# A nanobody against a PPC domain-containing protein

The target was a PPC domain-containing protein, and the binder was a nanobody (VHH) of 119 residues. The site combined the face of a helix, exposed β-strand residues beside it and a few loop residues. Every structure and binding outcome here came from prediction, not from measurement.

Target sequence: MKLTNIYVFRVKPDQELSEAILKYCQAKKISSAIVFSIIGSAKNVELGFLKKLPGKFIKKKFQGPLEIVNGSGTIAQKGDQTLLHAHIQISSEKKSIGGHLISAKIFSTAEVVIGEVDQAIKRVNDKYTGLNELKIE

Starting nanobody: EVQLQESGGGLVQAGGSLRLSCAASGRSISNDIMGWFRQAPGKEREFVAEITPRDGITYYADSVKGRFTISRDNAKNTVYLQMNSLKPEDTAVYYCAALDLGPIVTLYWGQGTQVTVSS

The predicted pose of the binder on its target:
């Protein structure tokens, strides 16, 4: 697997981070990529936490402003669907928590670095985990 | 298996109206950001409209503001695009999209419906 292109883009105030990443990928025709970095700040964040297998998540909302200290993940395909699986770490001056990125409304900026790859990154349903797991071709 | 099926496309005269429907199956769209995109021949797929879940806030591309209205009916698991005052430049394949905001965020696409606006 080889890196073909690197993209750096900004998500602006009041834009939703997950939507912005997937819309950027659609506009650039990116279907298989690594999310190398997400940094920024958010007005509010929703994170997912896996509690049980097969796939049982709880979702929690966090009121900002919060730092997005780091984020990483993958852009993958399932049929004609594009899937973002990313984790982020958020913090205030007192607390820090990380989880699955569900949504984040941007406060000042988010800076996203993604790398497109030359092989399809796919996801298939795994019967044991109950989740869409990576399959590299 | 999640499917989005668009309908309501066709040929219409400039100044006319059409209503597109997108019926979802395999999952509920009640918690999704729902949207419409379009692709004209030789052009990139472009954003048209979207509607947020629950609070129903709408956003439109500048080219369609005041002419197009997106709406949703969660009980029917369906999203609509009312297109008024159609222009030849609205000619495109229109795609329904669902953004599932979950632990793996997923963008689903429909198969598209053709809209042709004759002068």
């Amino acid at each position: 697997m080889k890196l073909t292109n690197i993209y750096v883009f900004r998500v602006k105030p009041d834009q939703e981070l997950s939507e912005a990443i997937l819309k950027y990928c659609q506009a650039k025709k990116i279907s298989s990529a690594i999310v190398f970095s997400i940094i920024g700040s958010a007005k509010n964040v929703e994170l997912g936490f896996l509690k049980k297998l097969p796939g049982k998540f709880i979702k929690k909302k966090f009121q900002g402003p919060l730092e997005i200290v780091n984020g990483s993940g993958t852009i993958a395909q399932k049929g004609d669907q594009t899937l973002l699986h990313a984790h982020i770490q958020i913090s205030s001056e007192k607390k820090s928590i990380g989880g699955h990125l569900i949504s984040a409304k941007i406060f000042s900026t988010a800076e996203v670095v993604i790398g497109e790859v030359d092989q399809a990154i796919k996801r298939v349903n795994d019967k044991y985990t109950g989740l869409n797991e990576l399959k590299i071709e | 298996e999640v499917q989005l099926q668009e309908s309501g496309g066709g040929l219409v005269q400039a100044g006319g109206s059409l209503r597109l429907s997108c019926a979802a199956s395999g999952r509920s769209i009640s918690n999704d950001i729902m949207g419409w995109f379009r692709q004209a021949p030789g052009k990139e797929r472009e954003f048209v409209a979207e509607i947020t879940p629950r609070d129903g806030i709408t956003y439109y591309a500048d080219s369609v503001k005041g002419r197009f209205t997106i709406s949703r009916d969660n009980a029917k698991n369906t999203v609509y695009l009312q297109m008024n005052s159609l222009k030849p430049e609205d000619t495109a394949v229109y795609y329904c999209a669902a953004l599932d905001l979950g632990p793996i965020v997923t963008l689903y696409w429909g198969q598209g419906t053709q809209v042709t606006v004759s002068s």

Numbering is sequential along each chain, with no antibody scheme applied. CDR3 made most of the starting contacts. Binder V105 and L107 formed backbone hydrogen bonds with target L84 and T82, much like an added strand, while binder P103 lay against target F57 and H100. Framework and CDR2 residues met the target helix at K23 and Q26. Each mutant was built from and compared with the template, meaning the best design so far.

## CDR3 along the target strands

The first mutant was G102D. Binder G102 had only grazed target K59, L101 and I102. From what the model said, the change likely diminished binding, and it was dropped. No reliable bound arrangement emerged. A carboxylate beside nonpolar residues may have been costly to strip of water, even with a lysine nearby.

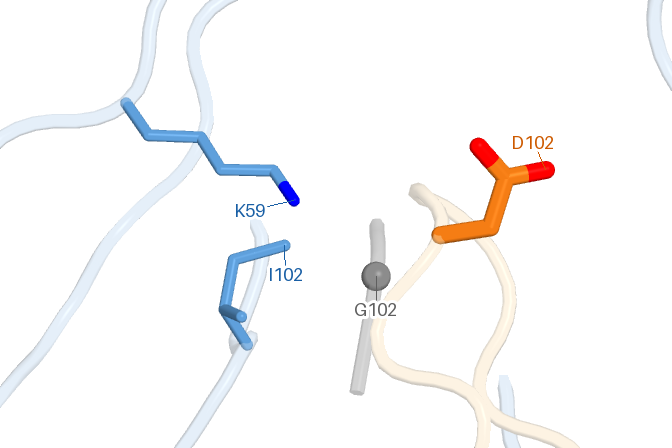
G102D near target K59 and I102, with the old side chain in gray, the new one in orange and target residues in blue. Dashes in these pictures mark polar contacts in a single prediction; the text goes by what most predictions agree on, which may be fewer bonds.

Next came L99W+L101F+T106I. Binder L99 had rested on target E19, L101 had brushed target E16, S18, K59 and I102, and T106 had lain against target Q81 and L83. The predicted verdict was strongly detrimental, so the template stood. The nanobody could not be placed with confidence. All three changes added bulk, which suggested crowding, but none could be blamed individually.

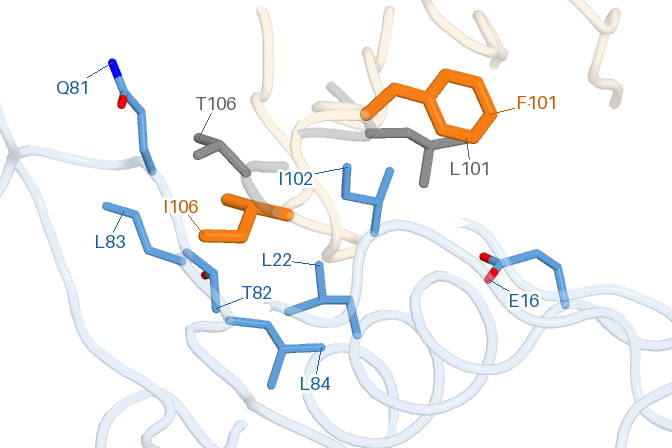
T106I and L101F laid onto the earlier design's pose, with target E16, Q81, L83 and I102.

G102T put a small, branched side chain where glycine had skimmed target K59, L101 and I102. Its computed consequence for complex formation was no real difference, and it was not kept. The threonine touched only target I102, and lightly. Elsewhere, binder F37 reached target E19, R45 gained a backbone hydrogen bond to target K23, and E50 switched its salt bridge from target K23 to K105. Binder T106 left target Q81, and L107 lost its backbone bond to target T82. These gains and losses may have cancelled.

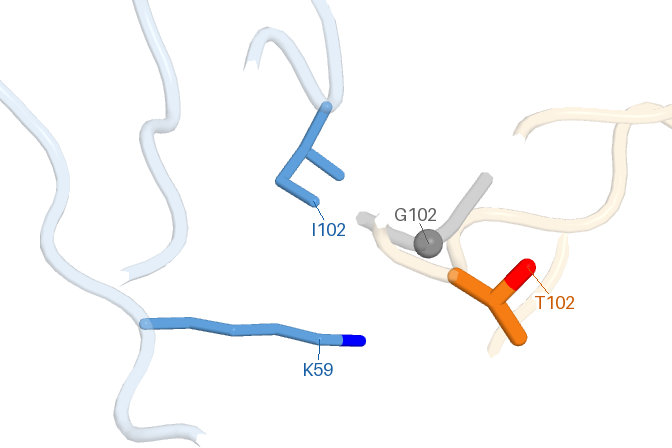
G102T with target K59 and I102.

L99H+G102M+P103I altered the contact with target E19, the glycine, and the proline that had rested on target F57 and H100 while making a backbone hydrogen bond to H100. According to the model, binding likely fell sharply, and the mutant was discarded. No trustworthy complex formed. Replacing both a glycine and a proline could have reshaped the loop, although the histidine might also have contributed.

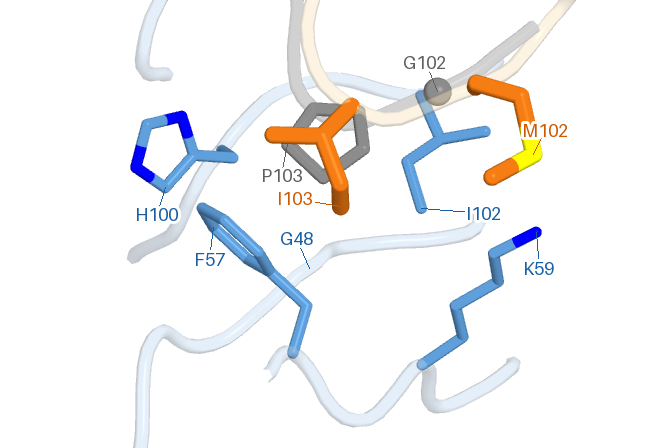
P103I and G102M with target G48, F57, K59, H100 and I102.

## CDR1 and the target's glutamates

I33F changed a CDR1 isoleucine that had only just reached target E19. The prediction judged it beneficial, and it became the template. The phenylalanine lay against both target E16 and E19. Glutamate has a nonpolar stalk beneath its charge, and the larger ring probably covered more of that surface. In the framework, binder E1 gained a salt bridge to target K78 and a hydrogen bond to target Q81, and E44 met target K29. Binder V105 lost contact with target I102.

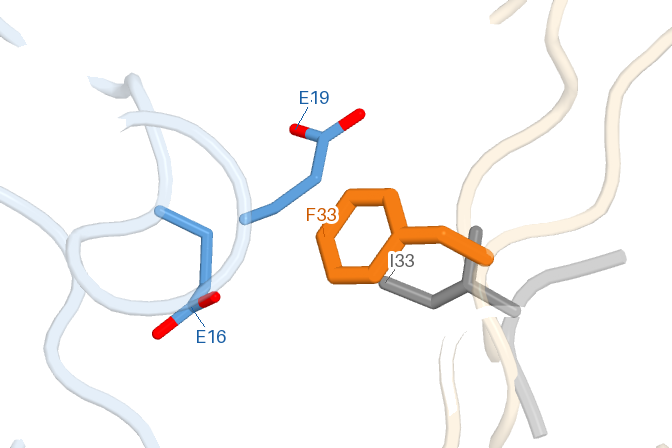
I33F with target E16 and E19.

L101F was then made on this F33 template, where binder L101 had rested on target S103. The modelled effect on complex formation was negligible, so the leucine stayed. The ring contacted target E16, I102 and S103, and its backbone hydrogen-bonded to target K59. Binder F47 also met target K23, and V105 regained target I102. The contacts did not explain why this fuller interface brought no predicted benefit.

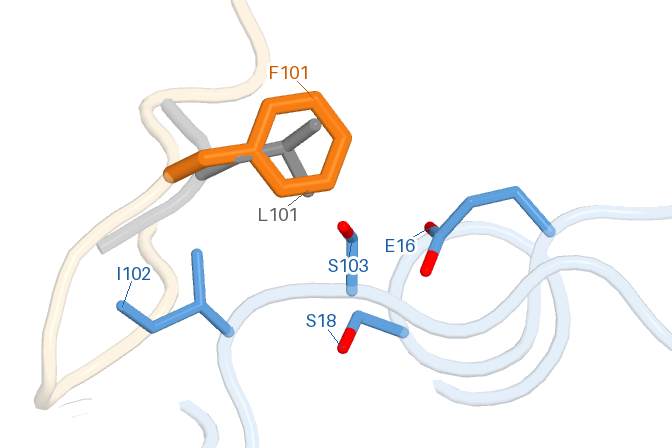
L101F with target E16, S18, I102 and S103.

## The middle of CDR3

In L99F+P103I+Y108W, the replaced residues had touched target E19 and L22 (binder L99), target F57, H100 and I102 (P103), and target Q81 (Y108). The model indicated that binding likely weakened, and the template was retained. F99 added target K23, W108 stayed on Q81, and binder L101 reached target E16. I103 kept the proline's neighbours but lacked its backbone bond to target H100. Binder E1 lost its bond to target Q81, and I104 left target N132. Losing the proline's rigidity and hydrogen bond was one plausible cause, though it was not isolated.

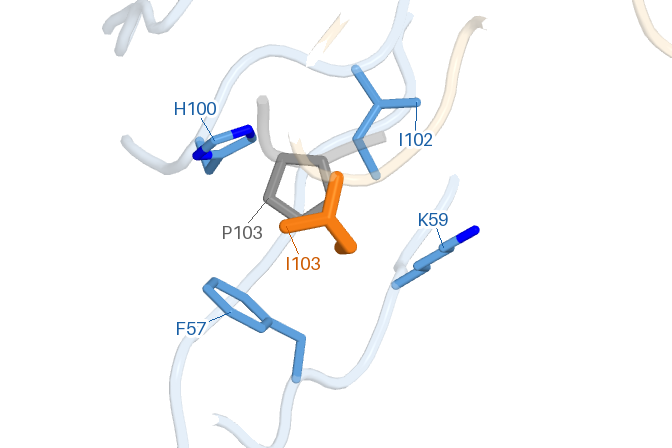
P103I with target F57, K59, H100 and I102.

G102F placed a ring where the template's glycine had lightly touched target L101 and I102. The computed verdict was severely detrimental, and the change was dropped. The model found no convincing way to seat the nanobody, perhaps because this part of the loop had no room for so large a side chain.

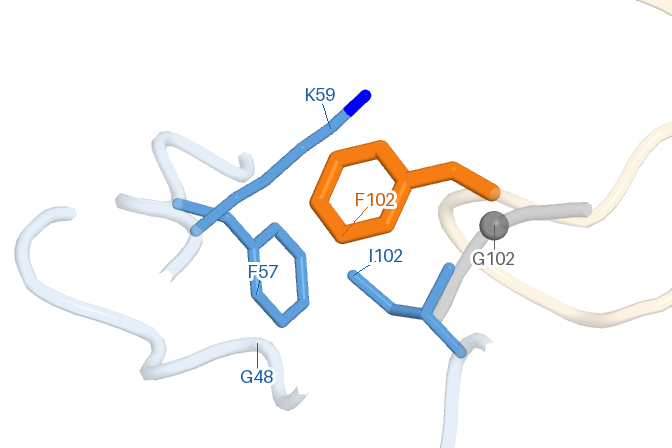
G102F with target G48, F57, K59 and I102.

G102T was tried again, now on the F33 template, replacing the same glycine beside target L101 and I102. The predicted consequence for complex formation was a large loss, so glycine remained. Threonine made the same faint contacts, and binder V105 regained target I102, none of which accounted for the drop. The same change had been neutral with I33, so its effect appeared to depend on the rest of the binder.

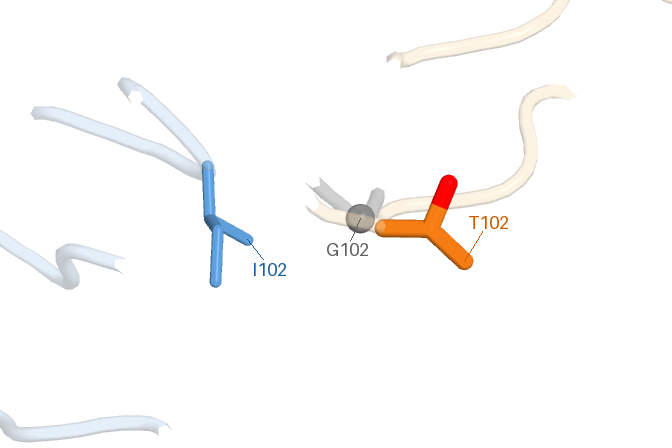
G102T with target I102.

F33I+G102S+I104V changed the ring on target E16 and E19, the glycine near target L101 and I102, and the isoleucine on target L83, H85 and N132. From the model's account, binding likely declined, and the mutant was set aside. I33 only skimmed target E16 and S103, S102 grazed target K59 and I102, and V104 held L83 and H85 but not N132. Binder F37 met target E19 and K23, and R45 bonded to K23, while E1 and E44 lost their links to target K78, Q81 and K29. Two shortened side chains may have loosened the fit, but the serine could have mattered too.

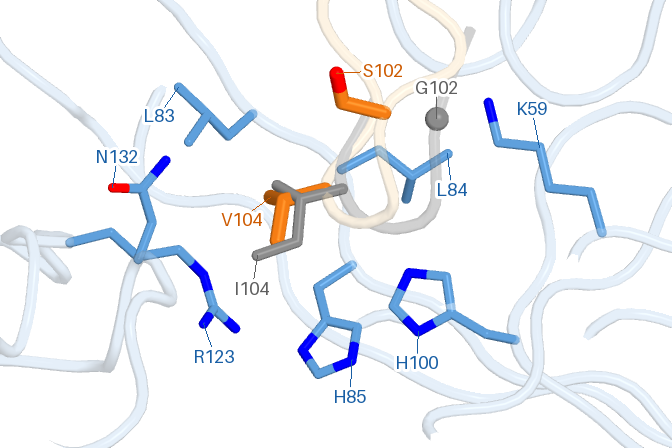
I104V and G102S with target K59, L83, H85, H100, R123 and N132.

## The strand pairing and its neighbours

L107W changed a binder residue whose backbone had hydrogen-bonded to that of target T82. It was predicted to be highly detrimental and was not kept. No dependable binding mode was found. Backbone pairing needs close approach, and a bulky indole may have held the two strands apart.

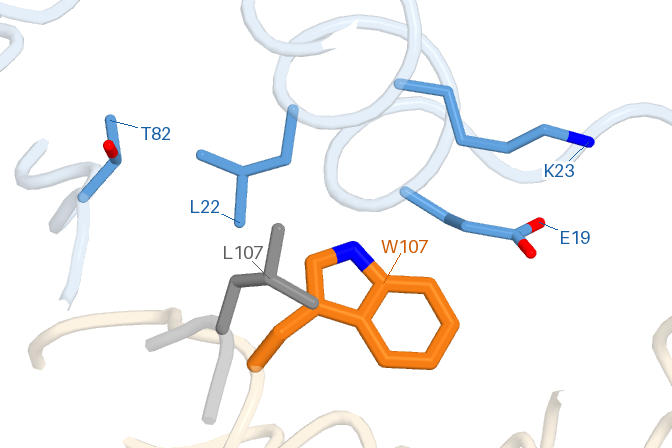
L107W with target E19, L22, K23 and T82.

L101A trimmed the binder leucine that had rested on target S103. The expected result for complex formation was a heavy loss, leaving the template as it was. Alanine made a backbone hydrogen bond to target K59 but lost the side-chain packing. Binder F37 met target K23, L107 met target L22, and R54 formed a salt bridge with target E46, while E1 and E44 lost polar links to target Q81 and K29. Since phenylalanine had been tolerated, this position probably needed a sizeable nonpolar side chain.

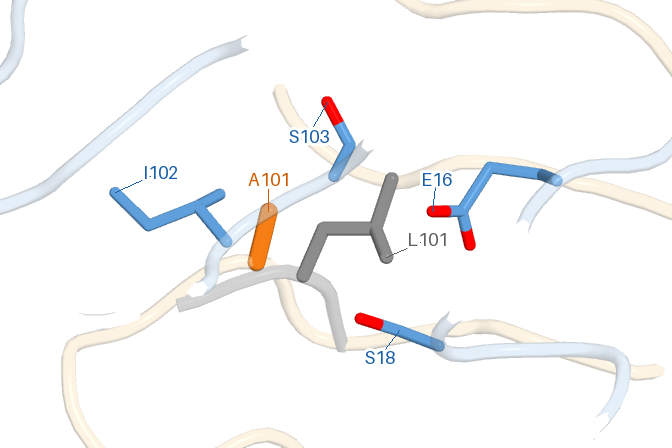
L101A with target E16, S18, I102 and S103.

T106S removed one methyl group from a residue that had lain against target Q81 and L83. By the model's estimate, binding likely dropped steeply, and threonine was retained. Serine merely brushed target L22, Q81, T82 and L83, although binder V105 regained target I102. The methyl probably supplied close packing, and threonine's branching may also have favored the extended backbone of a strand.

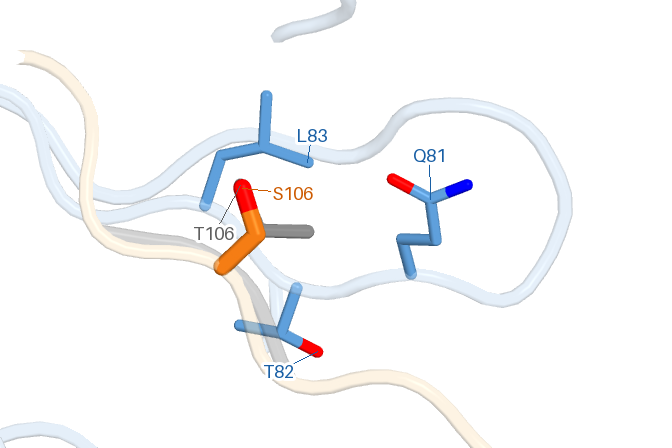
T106S with target Q81, T82 and L83.

## Where CDR1 and CDR3 met the target

G102S was made alone, at the glycine that had skimmed target L101 and I102. The predicted verdict was detrimental, and it was dropped. Serine kept those light contacts and binder V105 regained target I102, but I104 lost target N132. On this template, even a small side chain may have disturbed the loop.

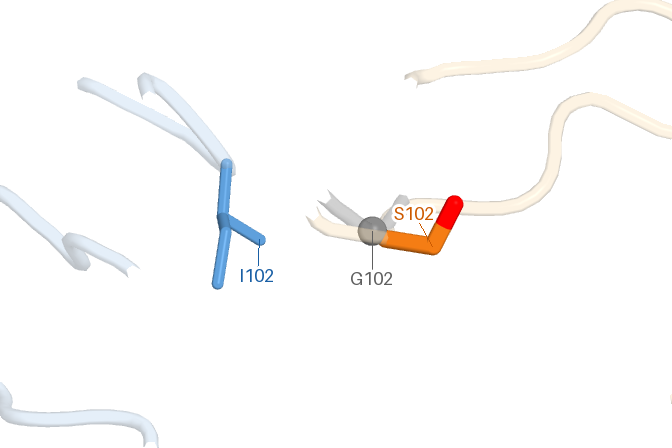
G102S with target I102.

F33N replaced the ring on target E16 and E19 with a short amide. The computed consequence for complex formation was a major loss, so F33 stayed. The complex could not be modelled with confidence. Asparagine presumably lacked the nonpolar surface that both phenylalanine and isoleucine had offered.

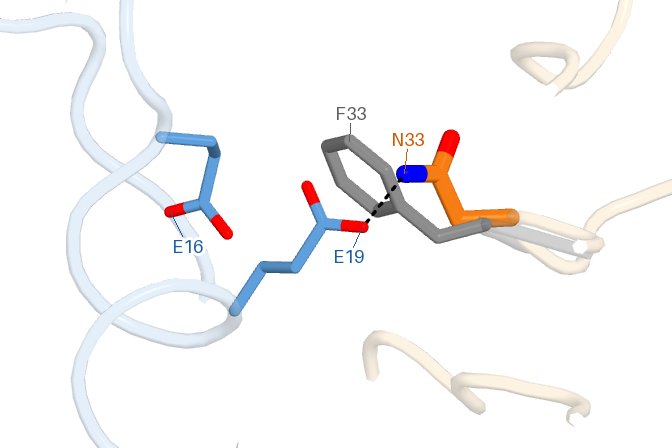
F33N with target E16 and E19.

F33L+L99G+L101T reduced three binder side chains, which had respectively touched target E16 and E19, E19 and L22, and S103. The model suggested that binding likely weakened greatly, and the mutant was discarded. No credible bound structure resulted. Too much nonpolar cover had probably been removed at once, though the separate contributions were unknown.

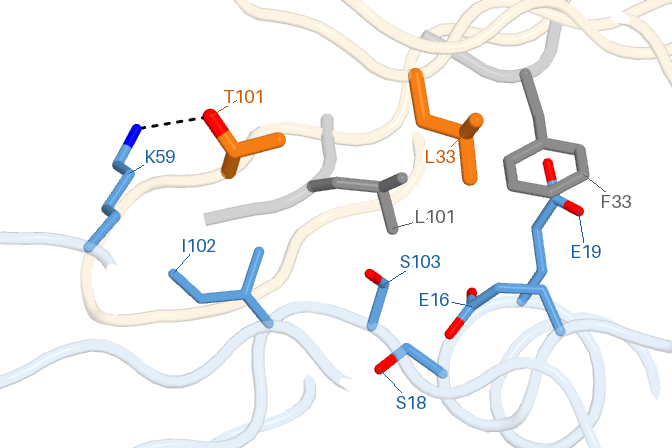
L101T and F33L with target E16, S18, E19, K59, I102 and S103.

F33I+L101F+G102T changed the ring on target E16 and E19, the leucine on target S103, and the glycine beside target L101 and I102. The predicted verdict was beneficial, and this mutant became the template. I33 rested on target E19. F101 contacted target E16, I102 and S103, with a backbone hydrogen bond to target K59, while T102 touched its neighbours only lightly. Binder F47 met target K23 and V105 regained target I102, though I104 lost target N132.

This mutant differed from the earlier, neutral G102T mutant of the starting design only by L101F, so the ring was predicted to help in that background. Both F33 and F101 could reach target E16, and one ring there may have been enough, which would explain why L101F had added nothing alongside F33.

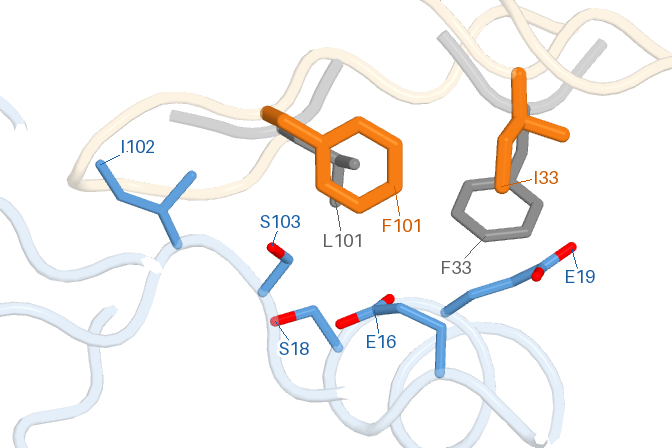
L101F and F33I with target E16, S18, E19, I102 and S103.

## What this target wanted from a binder

That mutant was the best design overall. With position 33 back to isoleucine, it differed from the start only by L101F+G102T. It was predicted to bind far better than the start, although confidence in its interface was only moderate.

Final nanobody: EVQLQESGGGLVQAGGSLRLSCAASGRSISNDIMGWFRQAPGKEREFVAEITPRDGITYYADSVKGRFTISRDNAKNTVYLQMNSLKPEDTAVYYCAALDFTPIVTLYWGQGTQVTVSS

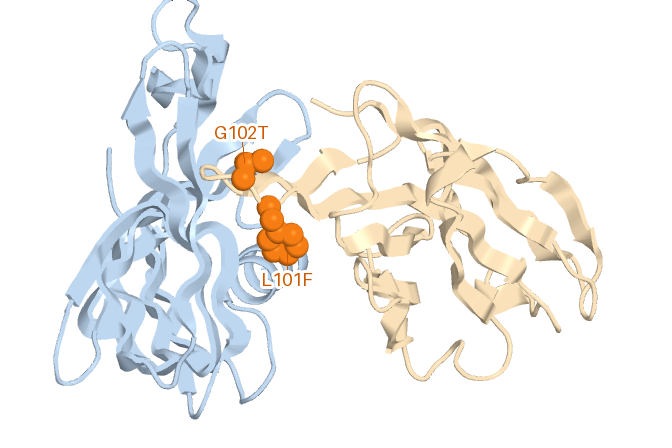
The whole final complex, with the target in pale blue, the binder in pale orange and the side chains that differ from the start as orange spheres.

The predictions favored a CDR3 that paired with the target strand, through binder V105 and L107 to target L84 and T82. Around that pairing they favored threonine at 106 against target Q81 and L83, and retained I104 on target L83 and H85 and P103 on target F57, H100 and I102. The last two were only ever changed in combination, so their individual importance was less certain.

Near target E16 and E19, the predictions favored substantial nonpolar side chains at binder 33 and 101, with a phenylalanine at one of them, and kept leucine at 99. Outside CDR1 and CDR3, the final model included salt bridges from binder E1 and E50 to target K78 and K23, though neither position was varied.

The predictions disfavored a small or polar residue at 33 or 101, serine at 106, tryptophan at 107, and an acidic or bulky residue at 102. Glycine suited 102 on both of the earlier templates, whereas threonine was tolerated there alongside I33 but not in the F33 template, so these neighbouring positions were best judged together.